User: What surface does this nanobody cover on its target, a putative PIN family toxin from Owenweeksia hongkongensis?

Target: MRIVLDTNIWISYLLSPHLSWLDHFFKNPEFHLLFSEQLLSEFLRVAKKPKLQKYFSDKQLTDLLLRFEEYGVMIDVHSNYELCRDPDDNFLLNLAVDGHANFLVSGDDDLLVLGKIDTCQIISLTQLKEHIS

Starting nanobody: QVQLVESGGGLVQAGGTLKLSCAASGSIDRILYMAWYRQAPGKQRELVASIFIGDIIFYADSVKGRFTISKDNAENTLYLRMNSLKPEDTAVYYCKAWIVQGNRIRSYWGQGTQVTVSS

Here is the predicted structure of the unmutated complex.
């Protein structure tokens, strides 16, 4: 199962690492977490914001990034779809298409309203947790 | 195949300066991450400084304000400028990189370069 998690889901895990729901993806070899350079860069840009840095240590960030290295699948994104109302979110749609994702997981209404792109379903985190429970 | 080669280590007096280099060579599509780690005798390897894609930089607390990480993307070379060196900075310094090859992220380590700071 090939899954794209949006930037805010990764930030939420960084801020609350005792939440073990994401560990199911790292521990189960049937799940593949998809990344692109754009997704990694956006995550790091947000994580470096001064107002967020007081809520996590450098070790917590480094530990999460080591999990990306170990378990992540890097996708070389070539598509250039512009379907999202917020143009800053199109990189997630393009990652999902080029990565052949089954799910793009987001809390963003501008993405959720699309319902799907190509063969990828766009779902909430709550809906994803119901699929894996 | 990728090789990381460190240079610039040596013996220096406390308060001194060194500049380390790490040259990456081989079949490199993209570099996502380059970092300096160090390992003192009897201790675990620890992160010193790192630079990610998009020029996002992190430093260990013990080196902030004294060390500066930088890279030359044209030469695939990572640098560490170490100022105000202390005896506790004595260690073997290792370069690490994450390289994209196809759809996989692969880690590479250099052989290490010795830094010795005498009082």
């Amino acid at each position: 199962m090939r899954i794209v998690l949006d930037t805010n889901i990764w930030i939420s895990y960084l801020l609350s690492p005792h939440l073990s729901w994401l560990d199911h993806f790292f521990k189960n070899p049937e799940f593949h977490l998809l990344f692109s350079e754009q997704l990694l860069s956006e995550f790091l840009r947000v994580a470096k914001k001064p107002k967020l840095q007081k809520y996590f240590s450098d070790k917590q960030l480094t530990d999460l990034l080591l999990r990306f290295e170990e378990y992540g699948v890097m996708i070389d994104v070539h598509s250039n779809y512009e379907l999202c109302r917020d143009p800053d979110d199109n990189f997630l749609l393009n990652l999902a298409v080029d990565g052949h994702a089954n799910f793009l997981v987001s809390g963003d209404d501008d993405l959720l309203v699309l319902g799907k792109i190509d063969t990828c379903q766009i779902i909430s985190l709550t809906q994803l947790k119901e699929h894996i429970s | 195949q990728v090789q990381l080669v460190e240079s610039g280590g040596g013996l220096v007096q406390a308060g001194g300066t060194l500049k380390l280099s790490c040259a990456a060579s081989g079949s490199i599509d993209r570099i996502l991450y380059m970092a300096w780690y160090r390992q003192a005798p009897g201790k675990q390897r620890e992160l010193v400084a790192s630079i990610f894609i998009g020029d996002i930089i992190f430093y260990a607390d013990s080196v902030k304000g004294r060390f500066t990480i930088s890279k030359d993307n044209a030469e695939n070379t990572l640098y560490l400028r170490m100022n105000s060196l202390k005896p506790e900075d004595t260690a073997v310094y290792y370069c690490k990189a994450w390289i994209v090859q196809g759809n996989r992220i692969r880690s590479y380590w250099g052989q290490g370069t010795q830094v010795t700071v005498s009082s």

Reply: It is a largely helical face, where leucines and phenylalanines lie among charged, mostly acidic, residues. All structures and outcomes here are computed, not measured in an assay. Numbering runs sequentially along each chain, without an antibody scheme.

User: What comes of opening with I56M and F58W in CDR2, plus W98N in CDR3?

Reply: Predicted affinity is lower, so the start remains the running best. Neither design has a reliable pose, so contacts cannot explain the drop.

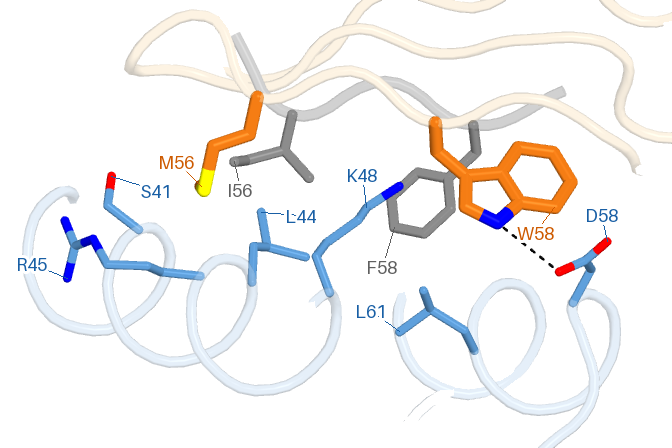
F58W and I56M near target Leu44, Lys48 and Asp58, with old side chains gray, new ones orange and target residues blue. The close-ups each come from a single predicted structure, whose polar contacts are dashed; the text counts only contacts that most of the models share.

User: And I105L, in CDR3?

Reply: This swap is expected to hurt and is dropped. It only shifts a side-chain branch, and with both poses uncertain, the cause is unclear.

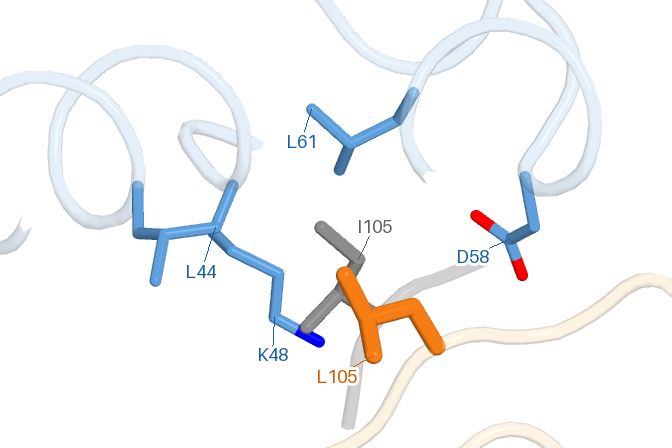
I105L with target Leu44, Lys48, Asp58 and Leu61, the old binder laid onto the new pose.

User: What about R30K, D55G and W98F, one in each CDR?

Reply: Predicted affinity is much higher, and all three enter the running best. A credible pose emerges, with binder Phe98 against target Thr62, Leu65 and Leu66, a largely nonpolar patch suited to its ring. Binder Lys30 grazes target Glu37, while binder Gly55 makes no lasting contact. This round alone cannot divide the credit.

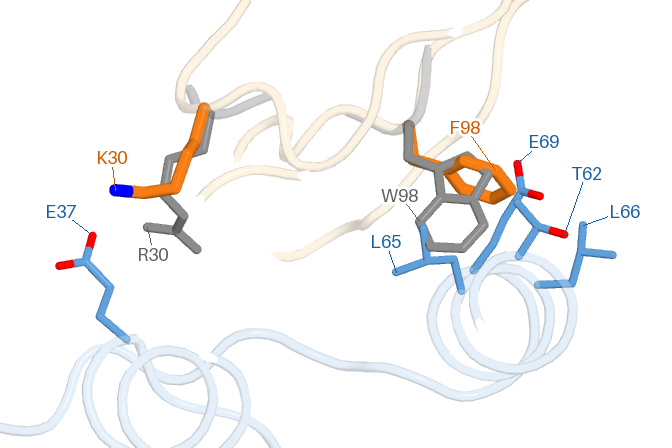
W98F and R30K with target Glu37, Thr62, Leu65 and Leu66, the old binder laid onto the new pose.

User: From there, how do I56K, N103K and S107Y fare?

Reply: They are computed to be strongly unfavorable and are discarded. Beforehand, binder Ile56 rests on target Ala47 and Lys48, binder Asn103 pairs backbones with target Met74, and binder Ser107 hydrogen-bonds to target Glu69. Afterward there is no dependable pose. Repulsion between binder Lys56 and target Lys48 may contribute.

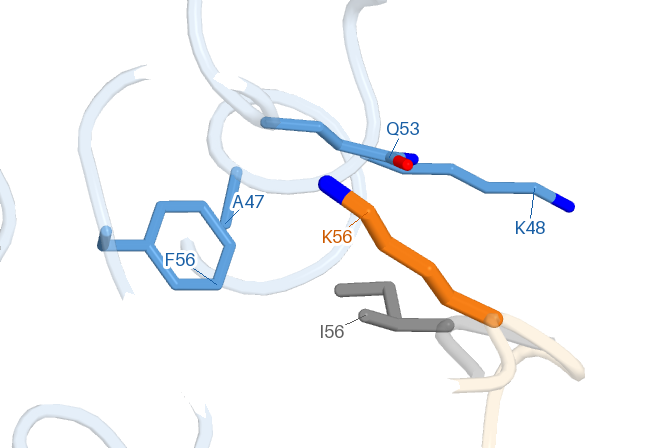
I56K near target Ala47 and Lys48, the variant laid onto the earlier pose.

User: What does reverting one swap, with F98W, do?

Reply: It is expected to hurt badly, so binder Phe98 stays. The pose that sets it against target Thr62, Leu65 and Leu66 becomes uncertain. This isolates the position as important, and suggests that tryptophan's double ring is too large for the patch.

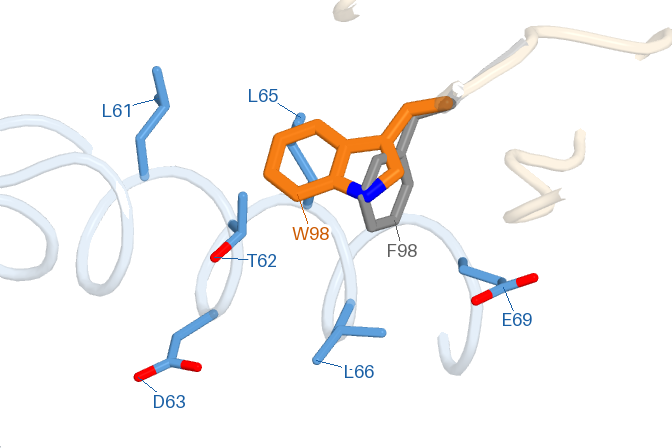
F98W near target Thr62, Leu65 and Leu66, the variant laid onto the earlier pose.

User: And Y33L, in CDR1?

Reply: Predicted affinity is far lower, and the tyrosine is kept. Binder Tyr33 hydrogen-bonds to target Asp58 and lies against that residue, Thr62 and Leu65. Leucine only brushes the latter two. The loss of both reach and a hydroxyl probably accounts for the fall.

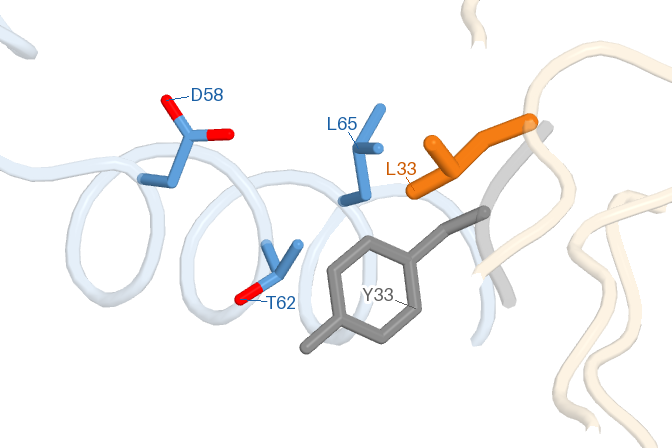
Y33L with target Asp58, Thr62 and Leu65.

User: How about F58L?

Reply: The swap is computed to be highly unfavorable and is rejected. Binder Phe58 covers target Phe56, Ser57 and Asp58, where a loop meets a helix, whereas the leucine variant cannot be placed reliably. A broad, flat ring may fit this stretch better.

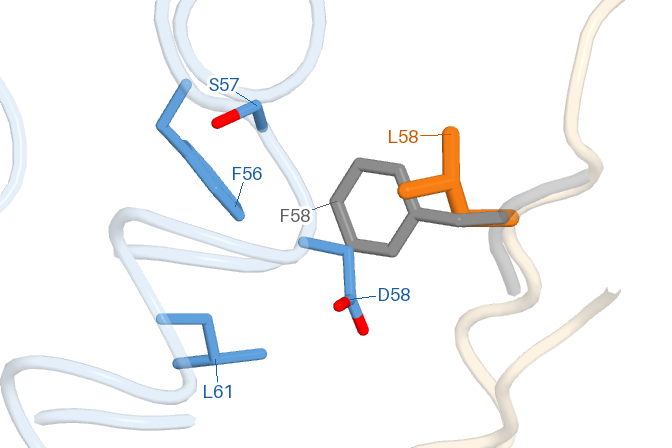
F58L near target Phe56, Ser57 and Asp58, the variant laid onto the earlier pose.

User: What happens with I56D, F58Q and R106H together?

Reply: They are expected to hurt greatly, leaving the running best as it is. Binder Asp56 still meets target Lys48 but loses Ala47, and binder Gln58 trades the ring's partners for that same lysine. In CDR3, binder His106 skims target Glu69 just as arginine does. Lost hydrophobic packing in CDR2 is a plausible cause, though no swap is isolated.

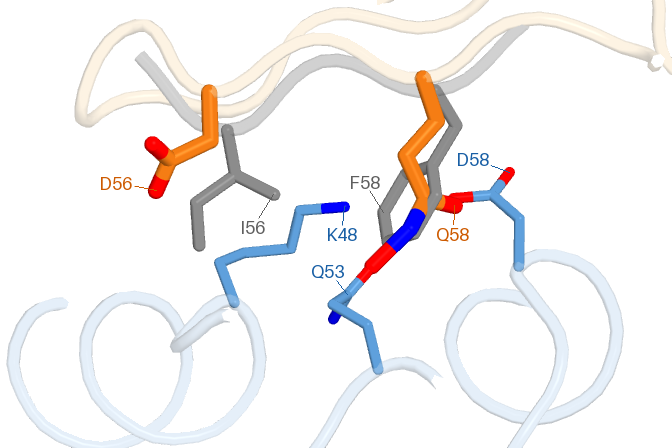
F58Q and I56D with target Lys48, Gln53 and Asp58, the old binder laid onto the new pose.

User: And I105L again, on the present running best?

Reply: Predicted affinity is about unchanged, and the swap is not adopted. Binder Ile105 touches target Phe68, Glu69 and Met74. Leucine instead meets target Leu65, which binder Tyr33 gives up. The same swap is unfavorable in the starting design, so its effect depends on the rest of the binder.

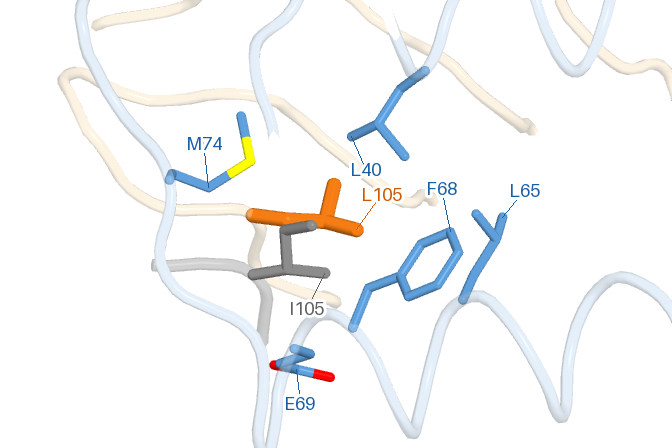
I105L with target Leu65, Phe68, Glu69 and Met74.

User: What of F52W in CDR2, with N103G and S107A in CDR3?

Reply: This round is computed to be roughly neutral, so none is carried forward. Binder Trp52 keeps phenylalanine's contacts with target Leu44, Leu61 and Leu65, adding Thr62 and a hydrogen bond to Asp58. Binder Gly103 and Ala107 retain their backbone bonds, but the serine's side-chain bond to target Glu69 goes. Elsewhere, binder Leu32 gains target Met74 and binder Ile53 gains target Glu37, while binder Tyr33 loses target Leu65 and binder Phe58 loses target Ser57. Gains and losses may cancel.

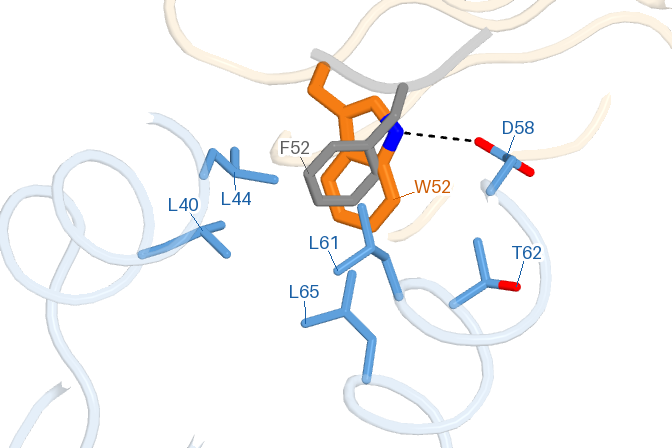
F52W with target Leu44, Asp58, Leu61, Thr62 and Leu65.

User: How does S50E, in CDR2, turn out?

Reply: Predicted affinity is much lower, so serine stays. Binder Ser50 hydrogen-bonds to target Asp58, and with glutamate no trustworthy pose remains. A longer, negative side chain would likely crowd and repel that aspartate.

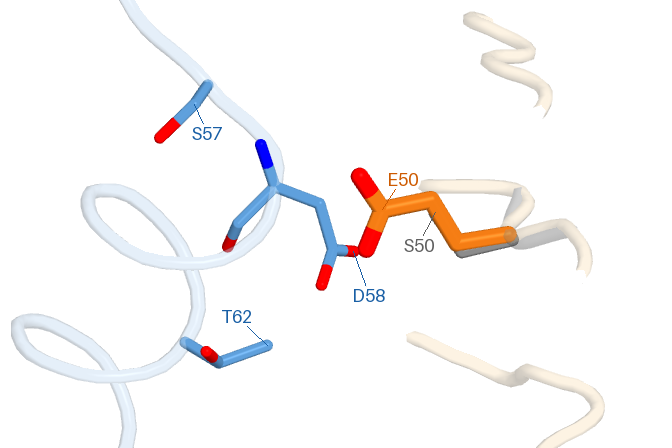
S50E near target Ser57, Asp58 and Thr62, the variant laid onto the earlier pose.

User: And I105H?

Reply: Histidine is expected to hurt severely and is set aside. Isoleucine's packing against target Phe68, Glu69 and Met74 gives way to an uncertain pose. A polar ring seems a poor match for this largely greasy spot.

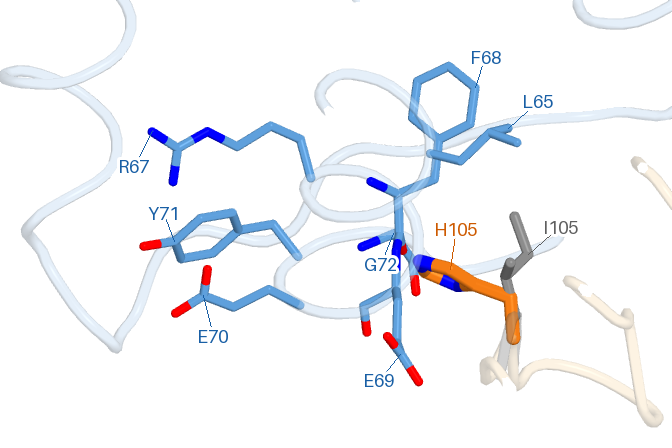
I105H near target Leu65, Phe68 and Glu69, the variant laid onto the earlier pose.

User: What does S107Y do by itself?

Reply: It is computed to be unfavorable and is not kept. Binder Tyr107 leans on target Leu66 and Glu69, but the backbone and side-chain hydrogen bonds to that glutamate disappear. Alanine preserves the backbone bond in the earlier neutral combination, which hints that small size matters here.

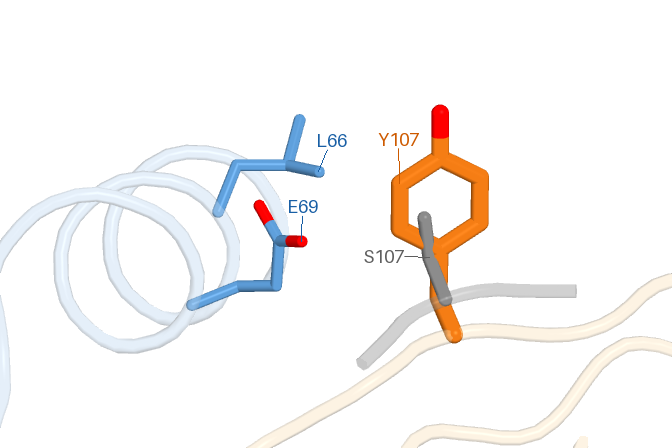
S107Y with target Leu66 and Glu69.

User: And I105V?

Reply: This swap is expected to help, and it joins the running best. Binder Val105 keeps target Phe68 and Glu69 and exchanges Met74 for Phe35, while binder Ile53 gains target Glu37. One carbon shorter and still hydrophobic, valine may let the nanobody settle more snugly.

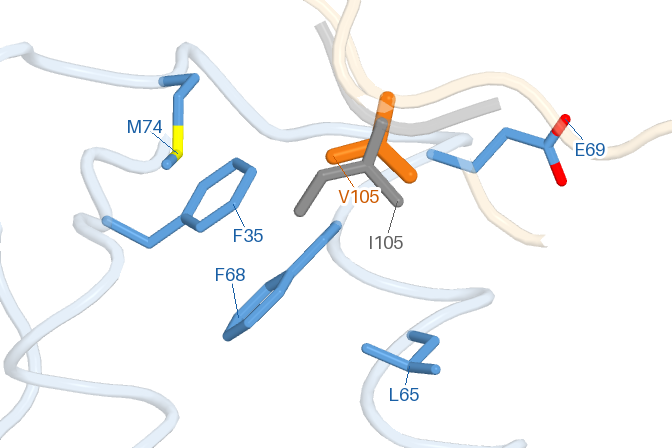
I105V with target Phe35, Phe68, Glu69 and Met74.

User: What about S50K?

Reply: Predicted affinity is lower, and the running best stands. Lysine could in principle pair with target Asp58, but the pose changes, serine's hydrogen bond is lost, and binder Lys50 only grazes target Glu70. With glutamate also unfavorable, the position seems to lack room for a long side chain of either charge.

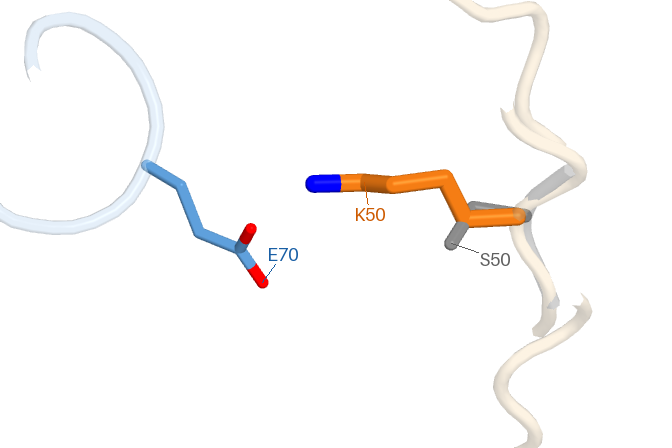
S50K with target Glu70, the old binder laid onto the new pose.

User: Which design is best overall?

Reply: The one carrying R30K, D55G, W98F and I105V. Its predicted affinity is far higher than the start's, and its interface is modelled with confidence.

Final nanobody: QVQLVESGGGLVQAGGTLKLSCAASGSIDKILYMAWYRQAPGKQRELVASIFIGGIIFYADSVKGRFTISKDNAENTLYLRMNSLKPEDTAVYYCKAFIVQGNRVRSYWGQGTQVTVSS

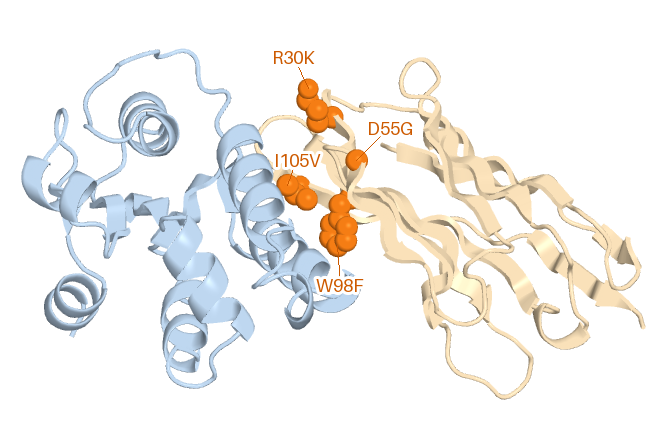
The final complex, target pale blue and binder pale orange, with side chains that differ from the start as orange spheres.

User: So what does this target want from a binder?

Reply: The predictions favor aromatic rings of the proper size: binder Phe98 on target Thr62, Leu65 and Leu66, binder Phe58 beside target Ser57 and Asp58, and binder Tyr33 hydrogen-bonding to that aspartate. They favor small residues at binder positions 50 and 107, where serines bond to target Asp58 and Glu69 respectively, and a compact hydrophobic valine at binder position 105, against target Phe35 and Phe68.

In the final model, binder Leu32, Phe52, Ile53 and Ile56 also cover target leucines, binder Lys30 forms a salt bridge with target Glu37, and binder Asn103 pairs backbones with target Met74, though no round tests these singly.

The predictions argue against tryptophan at binder position 98, leucine at 33 or 58, long charged side chains at 50, histidine at 105 and tyrosine at 107.